Substitutions in a minibinder against a thioredoxin-like protein

The target was a eukaryotic thioredoxin-like protein.

Target sequence: MSYMLSHLENGYQVDQAILSEEDRVVVIRFGHDWDPMCMKMDEVLYNIAEKVKNFAVIYLVDITKVPDFNKMYELYDPCTVMFFFRNKHIMIDLGTGNNNKINWTLEDKQEMIDIIETVYRGARKGREVFSYTGSTGGGLSTRMQDNEFWKSIH

Starting binder sequence: FTQANEDKLERMKEDFRDDLVDFLEENPDFEGEVDPDDIVSQFDTEEGQNSFSSLLDRMDADPNIAEKSRYQLPYLKNFLRLFKRLAAQR

The two are predicted to dock like this:
Amino acid sequence: MSYMLSHLENGYQVDQAILSEEDRVVVIRFGHDWDPMCMKMDEVLYNIAEKVKNFAVIYLVDITKVPDFNKMYELYDPCTVMFFFRNKHIMIDLGTGNNNKINWTLEDKQEMIDIIETVYRGARKGREVFSYTGSTGGGLSTRMQDNEFWKSIH
Amino acid sequence: FTQANEDKLERMKEDFRDDLVDFLEENPDFEGEVDPDDIVSQFDTEEGQNSFSSLLDRMDADPNIAEKSRYQLPYLKNFLRLFKRLAAQR
Repeated sequence: MSYMLSHLENGYQVDQAILSEEDRVVVIRFGHDWDPMCMKMDEVLYNIAEKVKNFAVIYLVDITKVPDFNKMYELYDPCTVMFFFRNKHIMIDLGTGNNNKINWTLEDKQEMIDIIETVYRGARKGREVFSYTGSTGGGLSTRMQDNEFWKSIH
Repeated sequence: FTQANEDKLERMKEDFRDDLVDFLEENPDFEGEVDPDDIVSQFDTEEGQNSFSSLLDRMDADPNIAEKSRYQLPYLKNFLRLFKRLAAQR
């Protein structure tokens, strides 16, 4: 299903995709279309894309073709999903200890929708770290709440 | 280049200033080397951007960076990259 999702072909296009969205979550899958873990993730992402289109946009990035982010985001896993909102990298606490990204294959479509929706609602309130309900016990980022407070007095 | 884009650059600088202040409070080894207001005020210049990039490189290489501050370095690098990208469209 990877061929049916939008691809970003260079670092400029990645930057523009993140910069162009003021009110939607930018979801980026870093990896390769031919990787079995990416194929499973991309099937989930393809099947939910229409359902989340009002609050999220989904892009695929080949980490060999676009190496610009590999060191910065430590893209050493076969499949990595990251979230951005209003030009900010969004952390998500799923109880794995790696809040910067999803670096495993999440095969549950409704769970992915719920995660994206949680990111969207929290990020609109200035939150940078989120917990997904269920198996995770992580907390919301106080830094995003602090940033909202700081903006309210400036 | 529109007024909306200029407003976006200003919002990005305000957000960045707040996040940099918080980061430096958690990393006192770097607090005396960087004045957030100076960096933000000069961020449209190559000199200011280069100074910040050098600071981020030193922080990224420092094994003593506080654990919670390590997660903020990708955020700060992402900001510099995106700000430069948007500002270059002027």

All structures and changes in binding described here were predicted by computer, not measured experimentally.

The first candidate, D19P+R81Y+L86M, ranked worse than the starting design. In binder helix 5, R81 had formed salt bridges with target D15 and D68, and L86 had rested on target L19. Losing those bridges or putting proline into helix 1 may have hurt, but the candidate could not be placed reliably on the target.

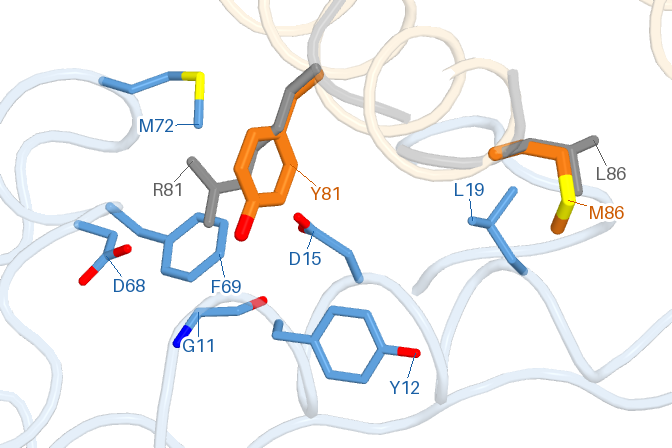
R81Y+L86M overlaid on the earlier pose near target D15, L19 and D68, with old side chains gray, new ones orange and target residues blue. The close-ups each come from a single predicted structure, whose polar contacts are dashed; the description keeps to bonds found in a majority of the models.

D22S, in helix 1, ranked better and became the parent, the design on which further substitutions were made. Neither side chain made lasting contact with the target, so the benefit was probably indirect: the binder shifted, bringing its Y71 against target M91.

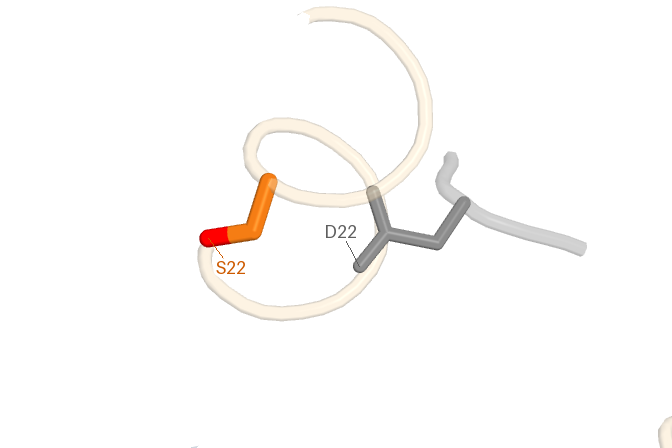
D22S, with the old binder overlaid on the new pose and no target residue close enough to draw.

With Y71Q, in helix 5, predicted affinity decreased. The tyrosine had lain against target M91, N99 and N100, whereas glutamine only grazed N100 in an altered pose. The ring's broad packing surface apparently went unreplaced.

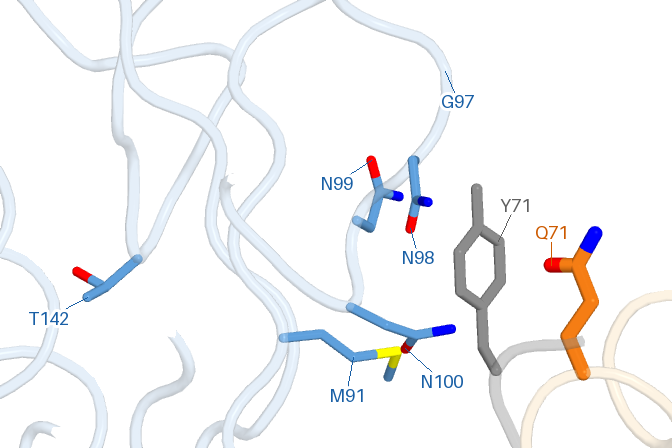
Y71Q beside target M91 and G97 to N100.

P74N+Y75S+N78I, all in helix 5, scored below the parent. Binder position 74 traded packing on target Y73 for a hydrogen bond to the M72 backbone, and position 75 lost its contact with target K88. Isoleucine met target F69, M72 and Y73 but could not keep asparagine's hydrogen bond to Y73. The binder also moved, further obscuring the cause.

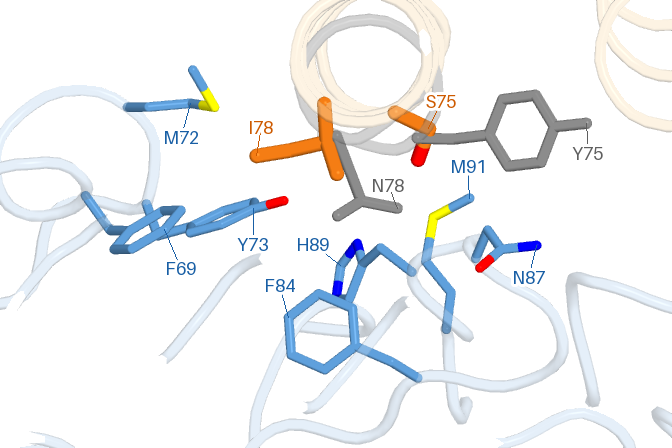
Y75S+N78I near target F69, M72, Y73 and H89.

N78I alone also ranked lower. Isoleucine again settled against target F69, M72 and Y73, suggesting that in this parent the added nonpolar contact did not repay the lost hydrogen bond.

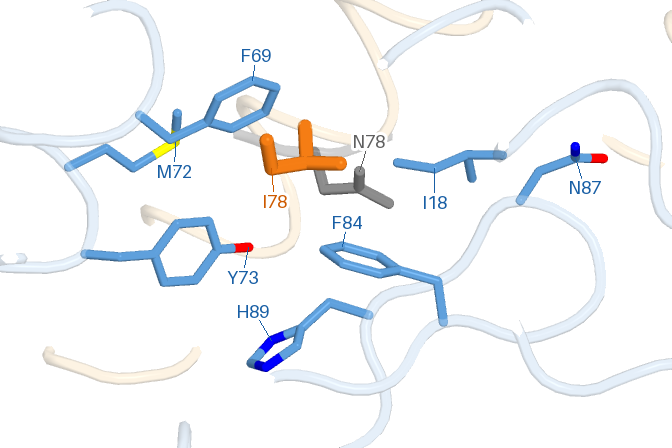
N78I among target F69, M72, Y73 and F84.

Predicted affinity increased with Y71Q+Y75S+F79D, and all three substitutions were carried forward. In a shifted pose, binder Q71 hydrogen-bonded to the backbone of target G97 and N99, and S75 to target H89. Binder D79 formed a salt bridge with target K88, where phenylalanine had lacked a stable partner. Since Y71Q had ranked worse alone, its companions may have let helix 5 sit where glutamine could reach the loop.

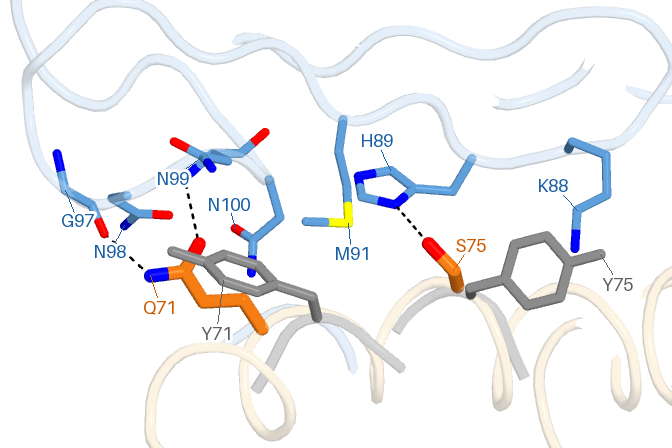
Y71Q+Y75S with target K88, H89 and G97 to N100.

Q72Y+S75D+R85L scored far below the new parent. Binder Y72 leaned on target M91, but D75 gave up the hydrogen bond to target H89 and brought a negative charge near target E128. Leucine at 85 preserved arginine's packing without its salt bridge to target D15. Either electrostatic change could have contributed.

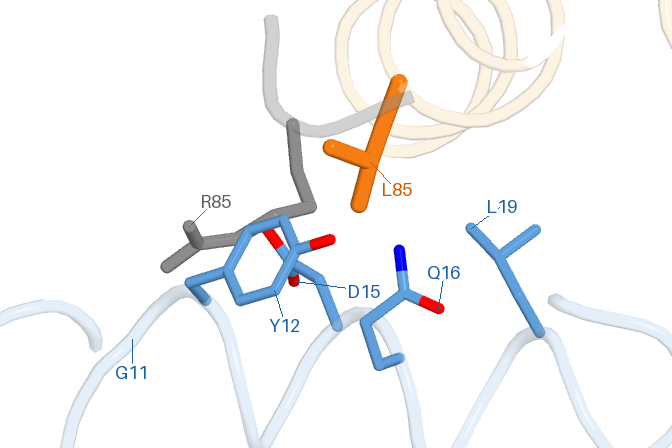
R85L facing target Y12, D15 and L19.

T2S+P74N+N78I ranked higher and became the parent. Binder position 2, in a loop, made no persistent contact, and N74 lost proline's packing on target Y73. Binder I78 gave up asparagine's hydrogen bonds and lay against target Y73 and H89, rather than toward F69 and M72 as in earlier candidates. This different seating may explain why isoleucine was now accommodated, although its contribution was not isolated.

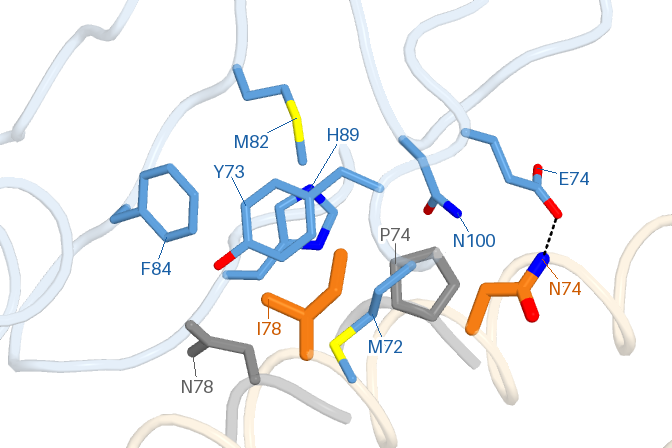
P74N+N78I near target Y73, E74, H89 and N100.

With R11T+D15E+L82F, predicted affinity decreased sharply. In binder helix 1, T11 lost arginine's hydrogen bonds to target R86 and N87, although E15 gained a salt bridge with target K88. In helix 5, F82 left target D15 and L19 for F84, N87 and K88. The shortened reach at 11 and the added bulk at 82 were both plausible causes.

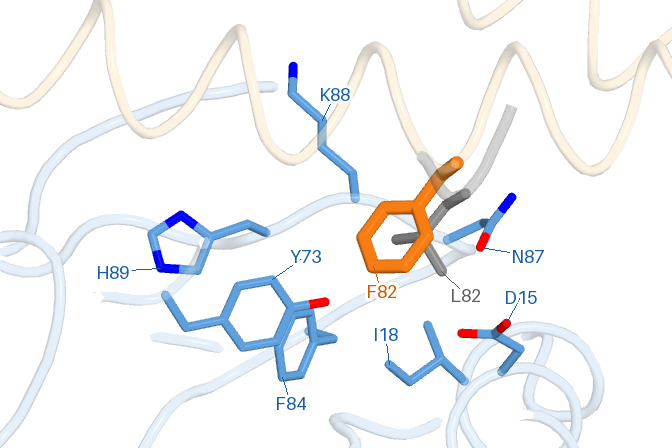
L82F among target D15, I18, F84, N87 and K88.

F43L, in helix 3, scored above the parent and was kept. Neither residue engaged the target consistently, and binder K8 merely moved its packing from target N87 to E22. The contacts offered no clear explanation.

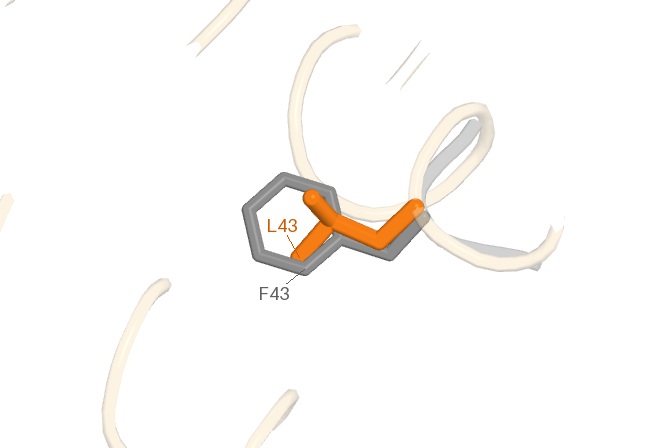
F43L, with no target residue near enough to show.

N74P+D79H+K84R ranked worse. Proline packed against target M72 and Y73 but lost asparagine's hydrogen bond to the M72 backbone. Histidine still touched target K88, without the salt bridge or the bond to the target H89 backbone that aspartate made in this parent. Binder position 84 stayed out of contact, making the other two substitutions the likelier causes.

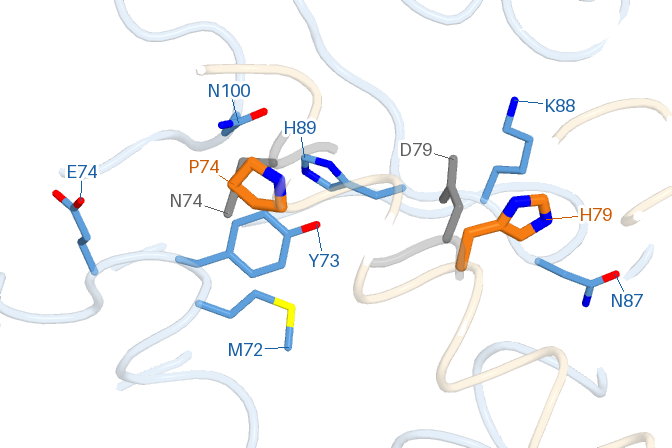
N74P+D79H beside target M72, Y73, K88 and H89.

R70Q, in helix 5, left predicted affinity essentially unchanged and was not adopted. A salt bridge to target E74 disappeared while binder N74 gained a hydrogen bond to that glutamate, perhaps compensating.

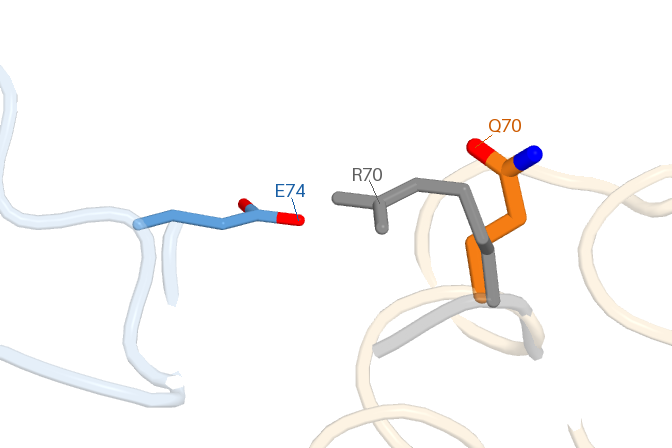
R70Q opposite target E74.

L86N ranked lower than the parent. Asparagine still touched target L19 and added a hydrogen bond to target N87. A polar amide pays a price for shedding water, so leucine was probably the better neighbour for nonpolar L19.

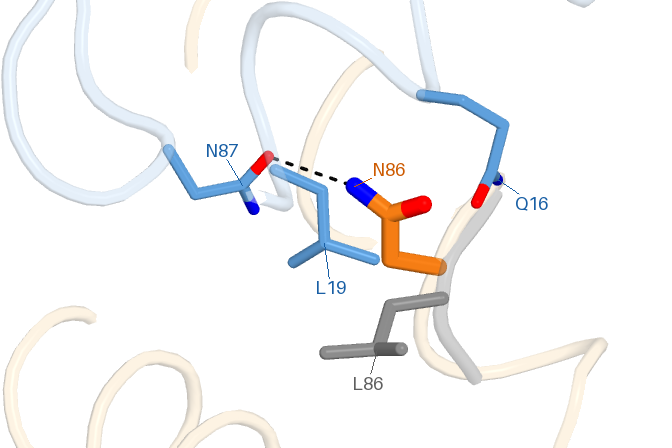
L86N near target Q16, L19 and N87.

L82D brought a large decrease in predicted affinity. Leucine had nestled against D15, I18 and L19 on a target helix. Aspartate lost that packing and placed its charge near target D15, probably adding repulsion to the loss of hydrophobic contact.

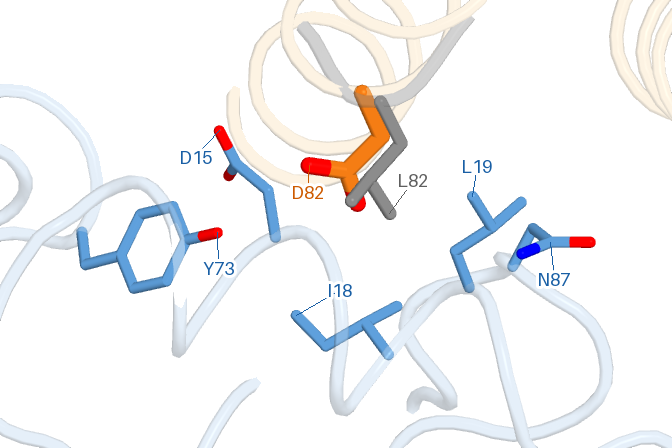
L82D facing target D15, I18 and L19.

D79G ranked about level with the parent, which was retained. Glycine gave up both the salt bridge to target K88 and the hydrogen bond to the target H89 backbone. These interactions therefore seemed to add little net benefit, as is common for polar contacts that compete with water.

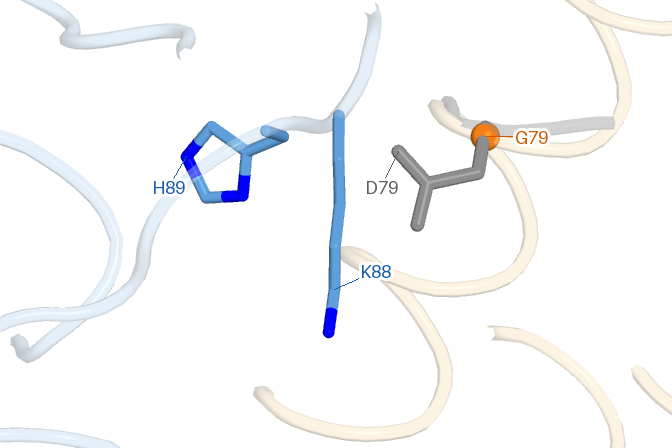
D79G beside target K88 and H89.

M12I+D19Q+R70P ranked far worse. Binder position 12 stayed against target N87, but positions 19 and 70 lost their salt bridges to target K88 and E74, respectively. The binder shifted, and its Q71 lost contacts with target G97 and N98. Because R70Q had been tolerated, distortion of helix 5 by proline or the changes in helix 1 seemed likelier causes than the missing E74 bridge.

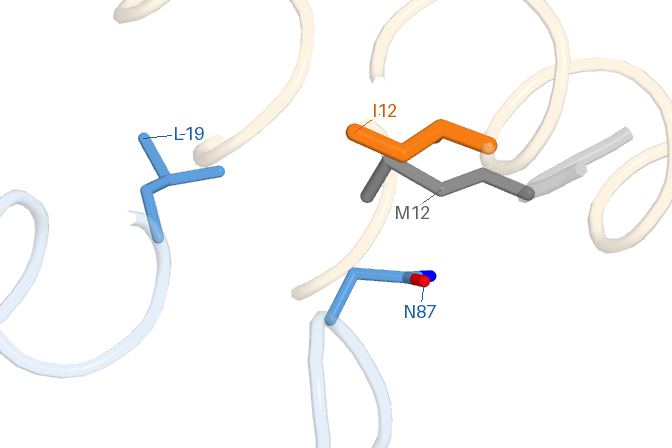
M12I near target L19 and N87.

K8Q+S75F+I78L likewise scored far below the parent. Binder Q8 lost the salt bridge to target E22, F75 replaced the hydrogen bond to target H89 with packing, and L78 turned from target Y73 and H89 toward F69 and F84. The pose changed and binder Q71 again lost loop contacts, possibly because the bulky ring at 75 displaced the helix.

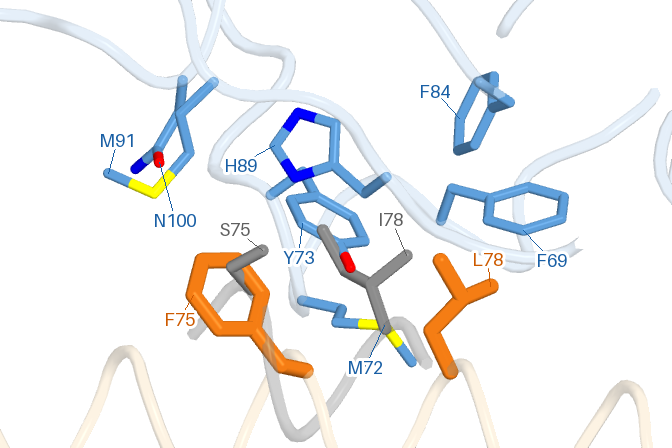
S75F+I78L among target F69, Y73, F84, H89 and M91.

R81M scored about the same as the parent and was not kept. Methionine maintained the packing on target F69 and M72 without the salt bridge to target D15, suggesting that a long nonpolar side chain could stand in for arginine here.

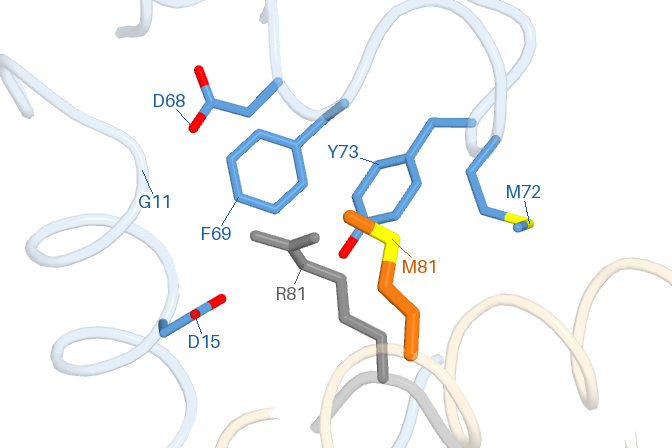
R81M near target D15, F69 and M72.

The best design overall was the parent established by F43L. It carried T2S+D22S+F43L+Y71Q+P74N+Y75S+N78I+F79D, ranked far better than the start, and had a confidently predicted interface.

Final binder sequence: FSQANEDKLERMKEDFRDDLVSFLEENPDFEGEVDPDDIVSQLDTEEGQNSFSSLLDRMDADPNIAEKSRQQLNSLKIDLRLFKRLAAQR

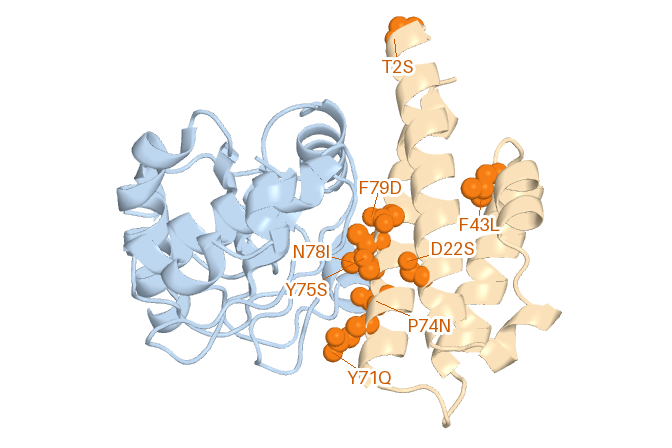
The final complex, with the target pale blue, the binder pale orange and side chains that differ from the start as orange spheres.

Against this target, the predictions favored an interface carried mainly by binder helix 5. The clearest preferences were for leucine at 82, against target I18 and L19, and at 86, against L19. Earlier in the helix they favored a combination: glutamine at 71 bonding to the target's G97 to N100 loop, a small hydrogen-bonding serine at 75 beside target H89, and isoleucine at 78 on target Y73 and H89. The glutamine and isoleucine were favored only alongside other substitutions.

The preferred design also kept binder K8 and R11 near target E22, and binder R85 near target D15, although none was tested alone. Charges at binder positions 70, 79 and 81 were individually dispensable. The predictions argued against an acid at 82 or a polar amide at 86 and, less certainly because the substitutions came in groups, against an acid or added bulk at 75, an aromatic ring at 82 and proline at 70.